# Mutating a minibinder against a Gemmiger DUF3232 protein

The target was a DUF3232 domain-containing protein from Gemmiger, or possibly one domain of it.

Target sequence: MTNIEKIKQLAGAVDTDLQEEVESVIINAGKYVAAVTTMECAALNLQNRKGEDYRSEVSRTDTARSRVHNAFIDSVNFANKLADSFGTEKIYTGGPERRDYGDFAFAIVKEIYDNRQ

Starting binder: MTLEELLEGPVKLHELVREEKEEAEEKVEEEGYDDEERNKEMSKVGKKFKDEVIELEKDFKKKLEKYLKERQ

The predicted pose of the binder on its target:
Amino acid sequence: MTNIEKIKQLAGAVDTDLQEEVESVIINAGKYVAAVTTMECAALNLQNRKGEDYRSEVSRTDTARSRVHNAFIDSVNFANKLADSFGTEKIYTGGPERRDYGDFAFAIVKEIYDNRQ
Amino acid sequence: MTLEELLEGPVKLHELVREEKEEAEEKVEEEGYDDEERNKEMSKVGKKFKDEVIELEKDFKKKLEKYLKERQ
């Protein structure tokens, strides 16, 4: 099963009031990819410029990225607890590091992009 | 609005930025640019998408608020 299929299977298995919590995994993955893209563009601009405005923008966008990263990780871990409680397959069994969760967010988003073709 | 439709903007922009970044890296390799020349070339990608990233953040927040409101 794909990552999207596992998440949707869990959404179908949980009580109705918990479906939003499961769907938040996908939403937060999208937020994370957007935040990474924003921060990467700021960092690319810093490479060939001077002045504190660009450094401040990189710092601001990296902070925003980190907050969304945390929210994504929290939503994945909560969804896994729901999977245990409702008897479905865990949606994430990868590595424990923040980078591993980041890779998972990109995998989710890439599945969405690939399925639209 | 579906989740797939909500996420389409972030996905497309990320892929476009990645493609432009890869093209810039290939040019740097082919031309044999030094560090300063490389940084200048790479920064063109960031400048190209600066306004689009800002608009993406605004648009995504607006669409997300609408999506969540429609589910209530």
């Amino acid at each position: 099963m794909t990552n999207i299929e596992k998440i949707k299977q869990l959404a179908g298995a949980v009580d109705t009031d918990l479906q939003e919590e499961v769907e938040s995994v996908i939403i937060n993955a999208g937020k994370y990819v957007a935040a990474v893209t924003t921060m990467e563009c700021a960092a690319l601009n810093l490479q060939n410029r001077k002045g504190e405005d660009y450094r401040s923008e990189v710092s601001r966008t990296d902070t925003a990225r980190s907050r969304v990263h945390n929210a994504f990780i929290d939503s994945v871990n909560f969804a896994n607890k729901l999977a245990d409680s409702f008897g479905t397959e865990k949606i994430y069994t990868g590595g424990p590091e923040r980078r591993d969760y980041g890779d998972f967010a990109f995998a989710i988003v890439k599945e969405i992009y690939d399925n639209r073709q | 609005m579906t989740l797939e439709e909500l996420l389409e903007g972030p996905v497309k922009l990320h892929e476009l930025v990645r493609e432009e970044k890869e093209e810039a890296e290939e040019k740097v390799e082919e031309e044999g640019y030094d560090d300063e020349e490389r940084n200048k070339e790479m920064s063109k990608v960031g400048k190209k998408f600066k306004d689009e990233v800002i608009e993406l953040e605004k648009d995504f927040k607006k669409k997300l608020e609408k999506y969540l409101k429609e589910r209530q």

All structures and effects on binding here are computed predictions, presumably reasonable but never measured.

## Helix 2 beside target T38 and the nearby loop

The first variant was N39H+G46E+K47R, in binder helix 2. N39 had rested on target Q47, while G46 and K47 made backbone hydrogen bonds to target N45. This combination was predicted to destabilize the complex severely. No reliable binding arrangement emerged, so the damage could not be traced to any one mutation.

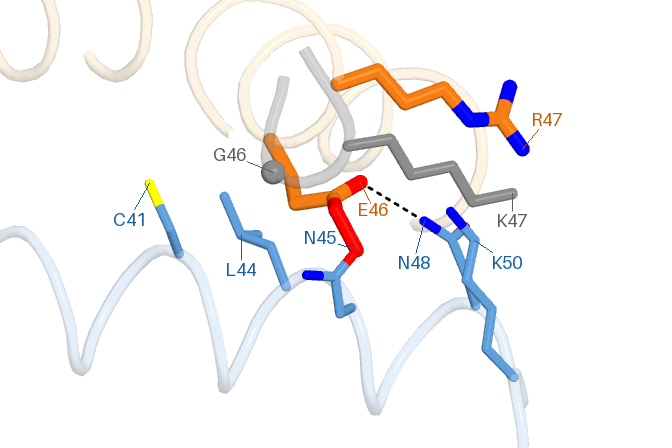
G46E+K47R near target C41, L44, N45, N48 and K50, with old side chains in gray, new ones in orange and target residues in blue. The close-ups each come from a single predicted structure, whose polar contacts are dashed; the text counts only contacts that most of the models share.

E57N changed a helix 2 glutamate that lay against target T38 and hydrogen-bonded to it. It was expected to help greatly and became the running best. Asparagine kept the hydrogen bond without the packing, suggesting that a shorter, neutral partner suited this threonine, perhaps by avoiding a partly buried charge.

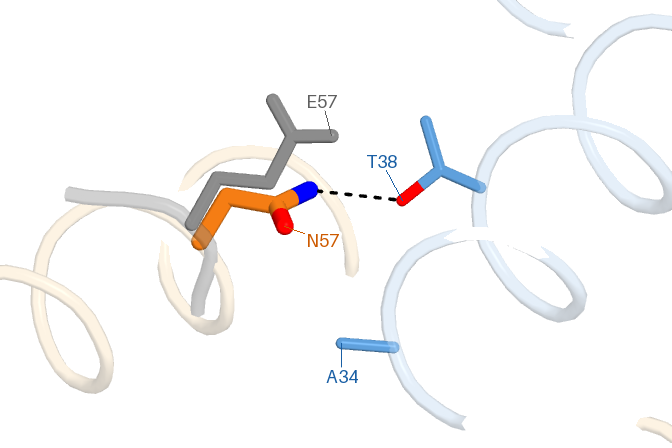
E57N beside target A34 and T38.

## The binder's ends and target E23, I27 and I112

L3K+K47E altered L3 in helix 1, which touched target E23 and I26, and K47, whose backbone bonded to target N45. The variant was predicted to bind worse than the running best. Binder E47 kept that bond and K3 formed a salt bridge with target E23, but binder Y67 lost its hold on E23. The lysine may have competed with an existing interaction, although its effect was not isolated.

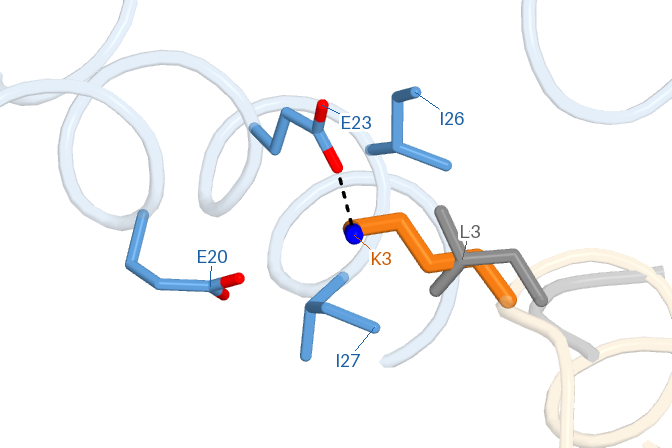
L3K among target E20, E23, I26 and I27.

In E8Q+F60V, the helix 1 glutamate had only grazed target Y113 and R116, and the helix 2 phenylalanine had leaned on target K31. The pair was expected to hurt badly. Q8 reached target R116, but V60 had no lasting contact. Valine was probably too short to replace the ring, though Q8 may also have contributed.

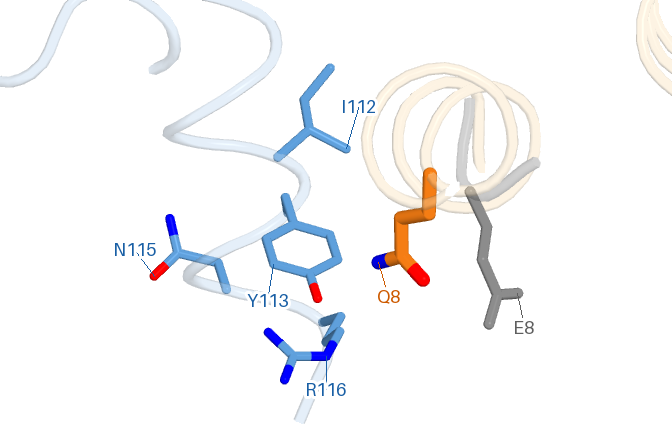
E8Q near target I112, Y113, N115 and R116.

L3K+E4P+E36D replaced the leucine on target E23 and I26, the adjacent glutamate on target I112 and R116, and a helix 2 glutamate without a regular partner. Together they were predicted to destabilize the complex greatly. The binder could not be placed reliably, leaving no contacts to explain why.

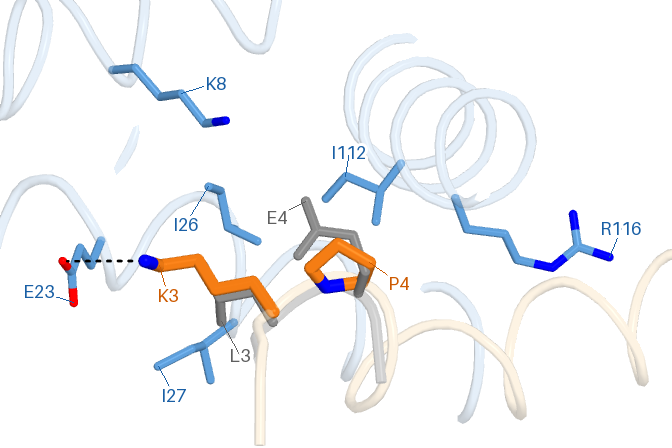
L3K+E4P with target K8, E23, I26, I27, I112 and R116.

Near the end of helix 2, L64K+R71K changed a leucine lying on target I27 and an arginine salt-bridged to target E20 and E23. This variant was predicted to bind worse. K64 still touched I27 but brought positive charge close to target K31, and K71 bridged only to E23. Repulsion, the lost bridge or both could account for the decline.

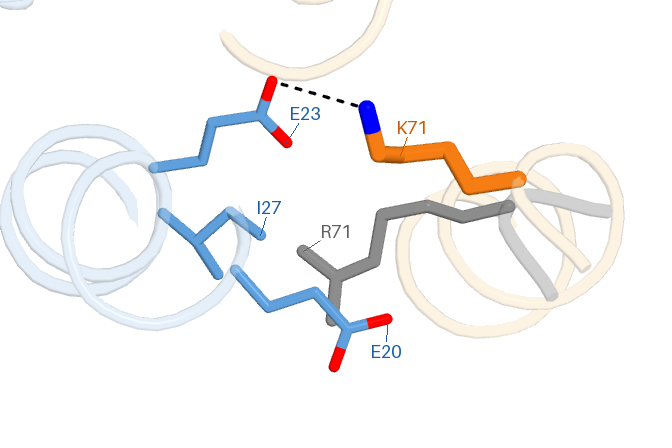
R71K beside target E20, E23 and I27.

E4P+V17I+L68R spanned both helices. E4 had sat against target I112 and R116, V17 had brushed target T37 and L44, and L68 had skimmed target I27. The trio was predicted to stabilize the complex and joined E57N in the running best. P4 kept the same partners, I17 remained marginal, and binder H14 gained a hydrogen bond to target E40. R68 came near the like charge of target K31, which hardly explains a gain. Proline often fits a helix's first turn and may have suited the nonpolar I112, but no single mutation could be credited.

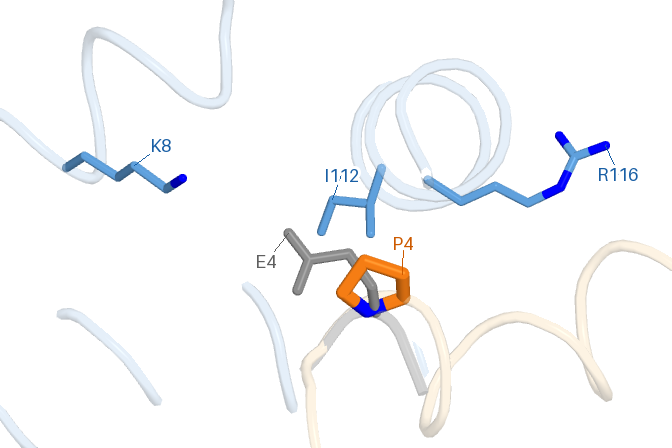
E4P near target K8, I112 and R116.

## Both helices around target C41, L44 and Q47

K40E reversed the charge of a helix 2 lysine resting on target Q47. Predicted binding stayed about the same, and the lysine was retained. The glutamate made a backbone hydrogen bond to target N48, an interaction that needs no particular side-chain charge.

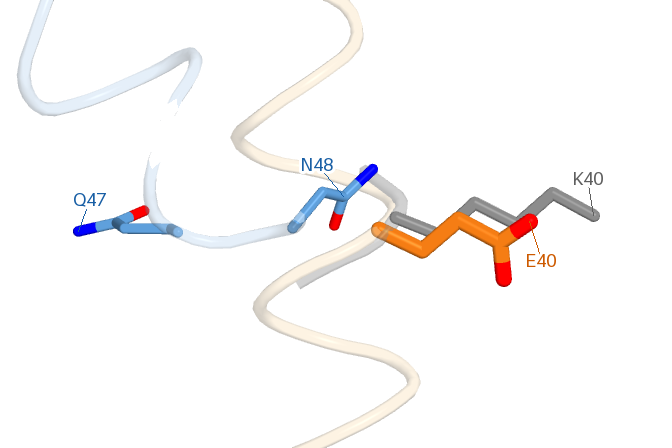
K40E beside target Q47 and N48.

E22D shortened a helix 1 side chain that had no persistent contact with the target. It was expected to make little difference and was not kept. Aspartate found no partner either, presumably because this position lay outside the interface.

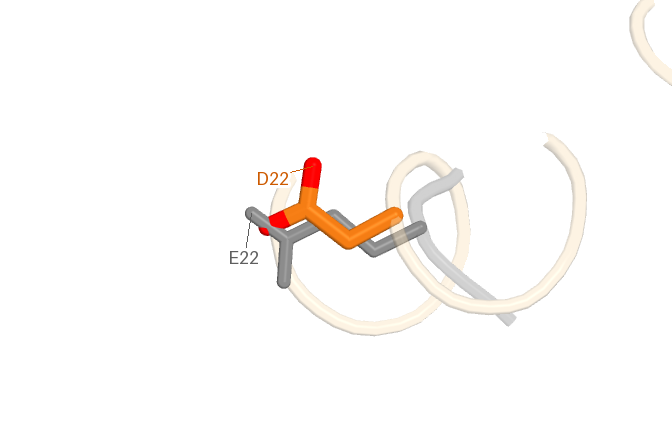
E22D, with no target residue close enough to draw.

K12Y+I17F+L64K replaced a helix 1 lysine on target Y113, an isoleucine just reaching target T37, C41 and L44, and the leucine on target I27. The set was expected to hurt. F17 settled against target T37, E40, C41 and L44, but Y12 lost Y113, and K64 again approached the positive target K31. Those costs may have outweighed the added packing, or the larger ring may itself have fitted poorly.

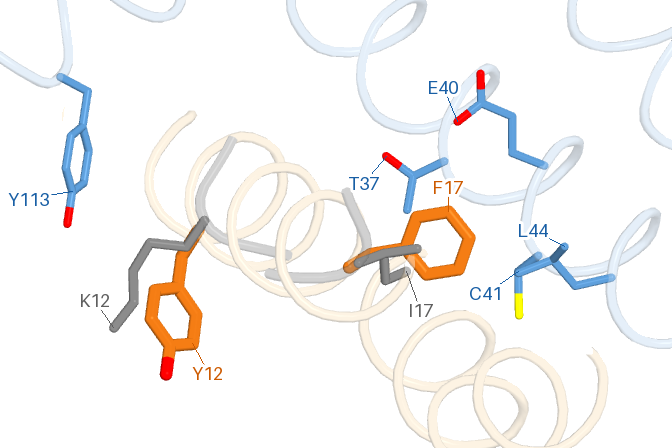
K12Y+I17F with target T37, E40, C41, L44 and Y113.

K40I+M42V put branched side chains where helix 2 had touched target Q47 and L44, respectively. The complex was predicted to be about as stable as before, so the running best stood. I40 only brushed target N48, and V42 grazed target L44 and Q47, suggesting that close packing from these positions was dispensable.

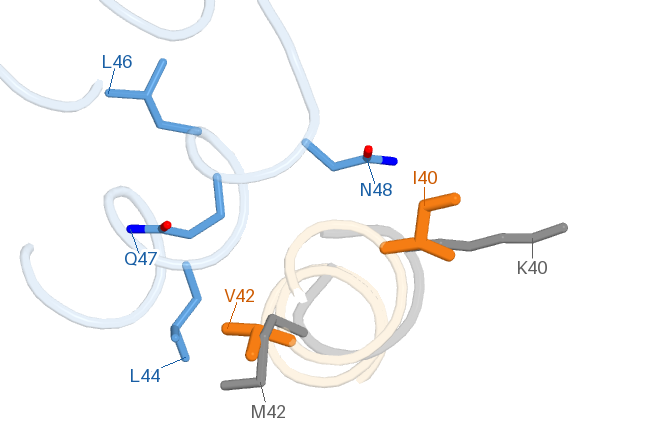
K40I+M42V near target L44, L46, Q47 and N48.

G46H+F60Y enlarged two helix 2 residues: a glycine scarcely reaching target C41 and L44, and the phenylalanine over target G30 and K31. The variant was predicted to bind better, and both mutations were carried forward. H46 lay against target L44 and N45 and hydrogen-bonded to the backbone of C41. Y60 kept the ring's contacts and added a hydrogen bond to the backbone of target I27. Either polar ring could have supplied the gain by combining packing with a bond to the main chain.

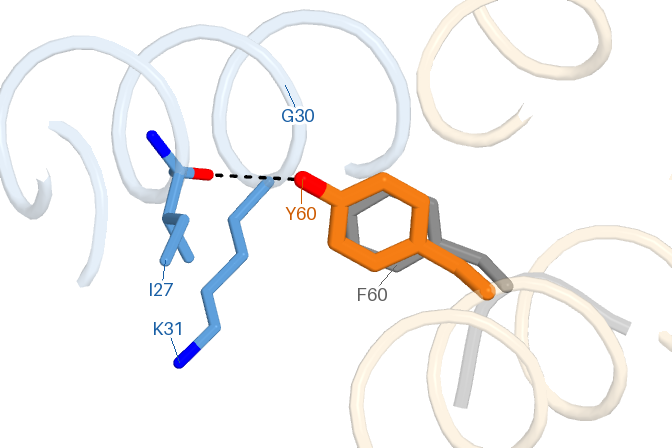
F60Y beside target I27, G30 and K31.

## Helix 1 against target I26, A34 and Y113

K12V removed the lysine that lay along target Y113. This single mutation was predicted to destabilize the complex severely, and it gave no dependable binding arrangement. Lysine's long, flexible chain may have suited the aromatic ring in a way that neither valine nor the earlier tyrosine could. Valine also tends to weaken helices.

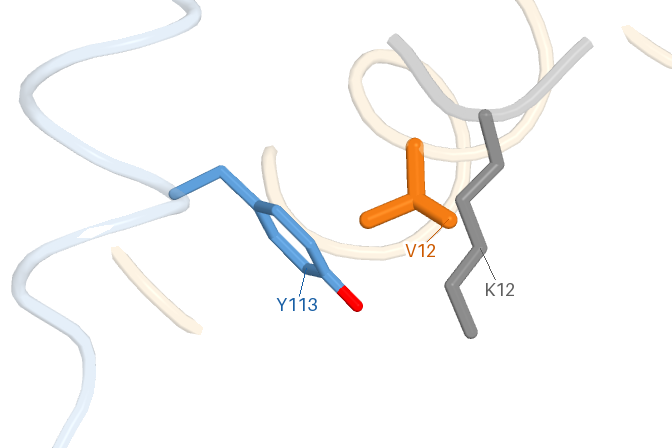
K12V laid onto the earlier design's pose, beside target Y113.

L3F put an aromatic ring in place of the leucine touching target I26. It was expected to hurt greatly. F3 contacted target E23 and I26, but the binder shifted: P10 lost target A34, K12 lost target Y113, and H14 lost its bond to target E40. The bulkier residue probably displaced helix 1, and new helix 2 contacts apparently did not compensate.

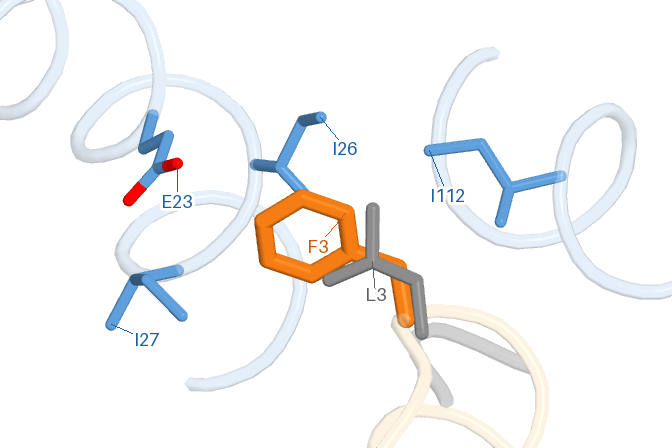
L3F among target E23, I26, I27 and I112.

E8Y replaced a glutamate that by now rested on target Y113. The variant was predicted to bind far worse. Its placement was too uncertain to reveal contacts, so crowding by the new ring was only a possible explanation.

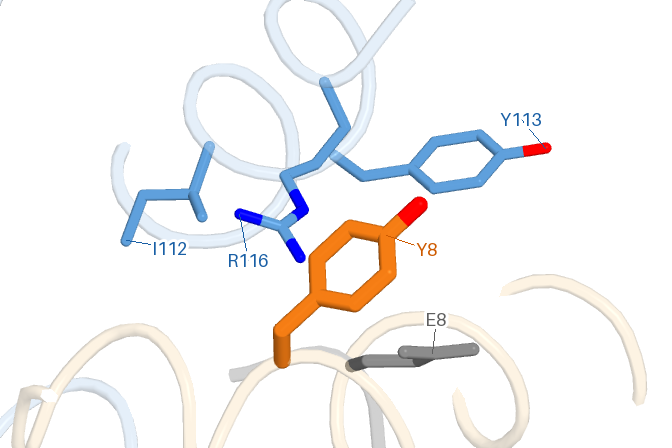
E8Y near target I112, Y113 and R116.

P4A+P10E exchanged the proline on target I112 and R116 and the proline on target V33 and A34. Losing both was expected to hurt severely, and no trustworthy arrangement was found. A charged glutamate would plausibly suit the nonpolar V33 and A34 poorly, but neither mutation was tried alone.

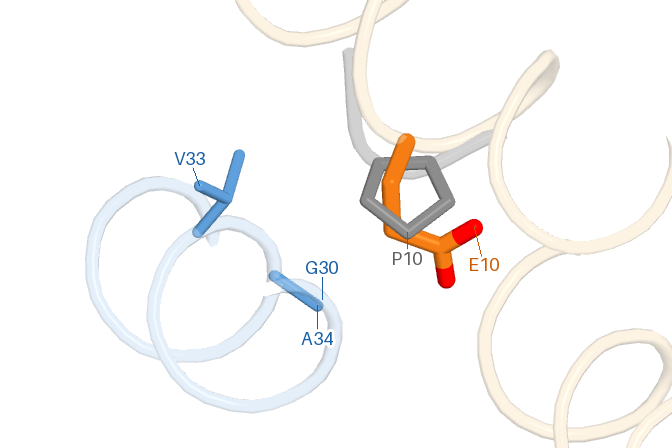
P10E beside target G30, V33 and A34.

## The whole interface

The best design overall carried E4P+V17I+G46H+E57N+F60Y+L68R. It had a confidently modelled interface and was predicted to bind far better than the start.

Final binder: MTLPELLEGPVKLHELIREEKEEAEEKVEEEGYDDEERNKEMSKVHKKFKDEVIELNKDYKKKLEKYRKERQ

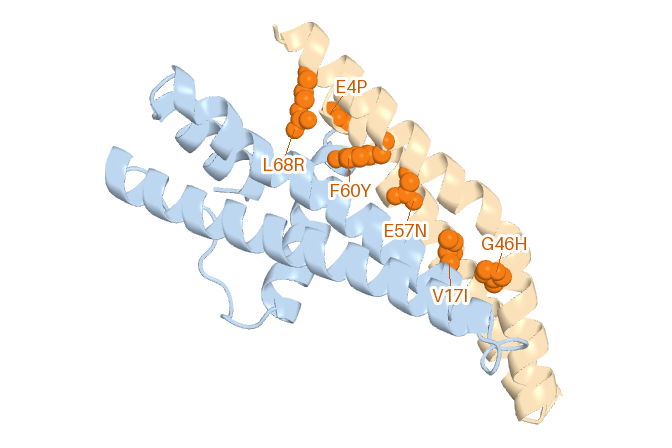
The final complex, with the target in pale blue, the binder in pale orange and side chains that differ from the start as orange spheres.

On helix 2, the predictions favored a short, neutral hydrogen-bonding residue at binder position 57 facing target T38, the only gain isolated to one mutation. As a pair, they also favored polar rings at 46 and 60 that reached the target backbone. Binder L64 covered target I27, while Y67 and R71 supplied polar partners for target E23.

On helix 1, they favored leucine at position 3 against target I26, prolines at 4 and 10 against target I112 and A34, respectively, and the flexible E8 and K12 along target Y113. Binder L7, V11 and H14 also lined the interface but were never varied. Positions 22, 40 and 42 tolerated the substitutions tried.

The predictions argued most directly against phenylalanine at binder position 3, tyrosine at 8 and valine at 12. Less certainly, because other mutations accompanied them, they disfavored lysine at 3 or 64, glutamate at 10 or 46, and a small side chain at 60.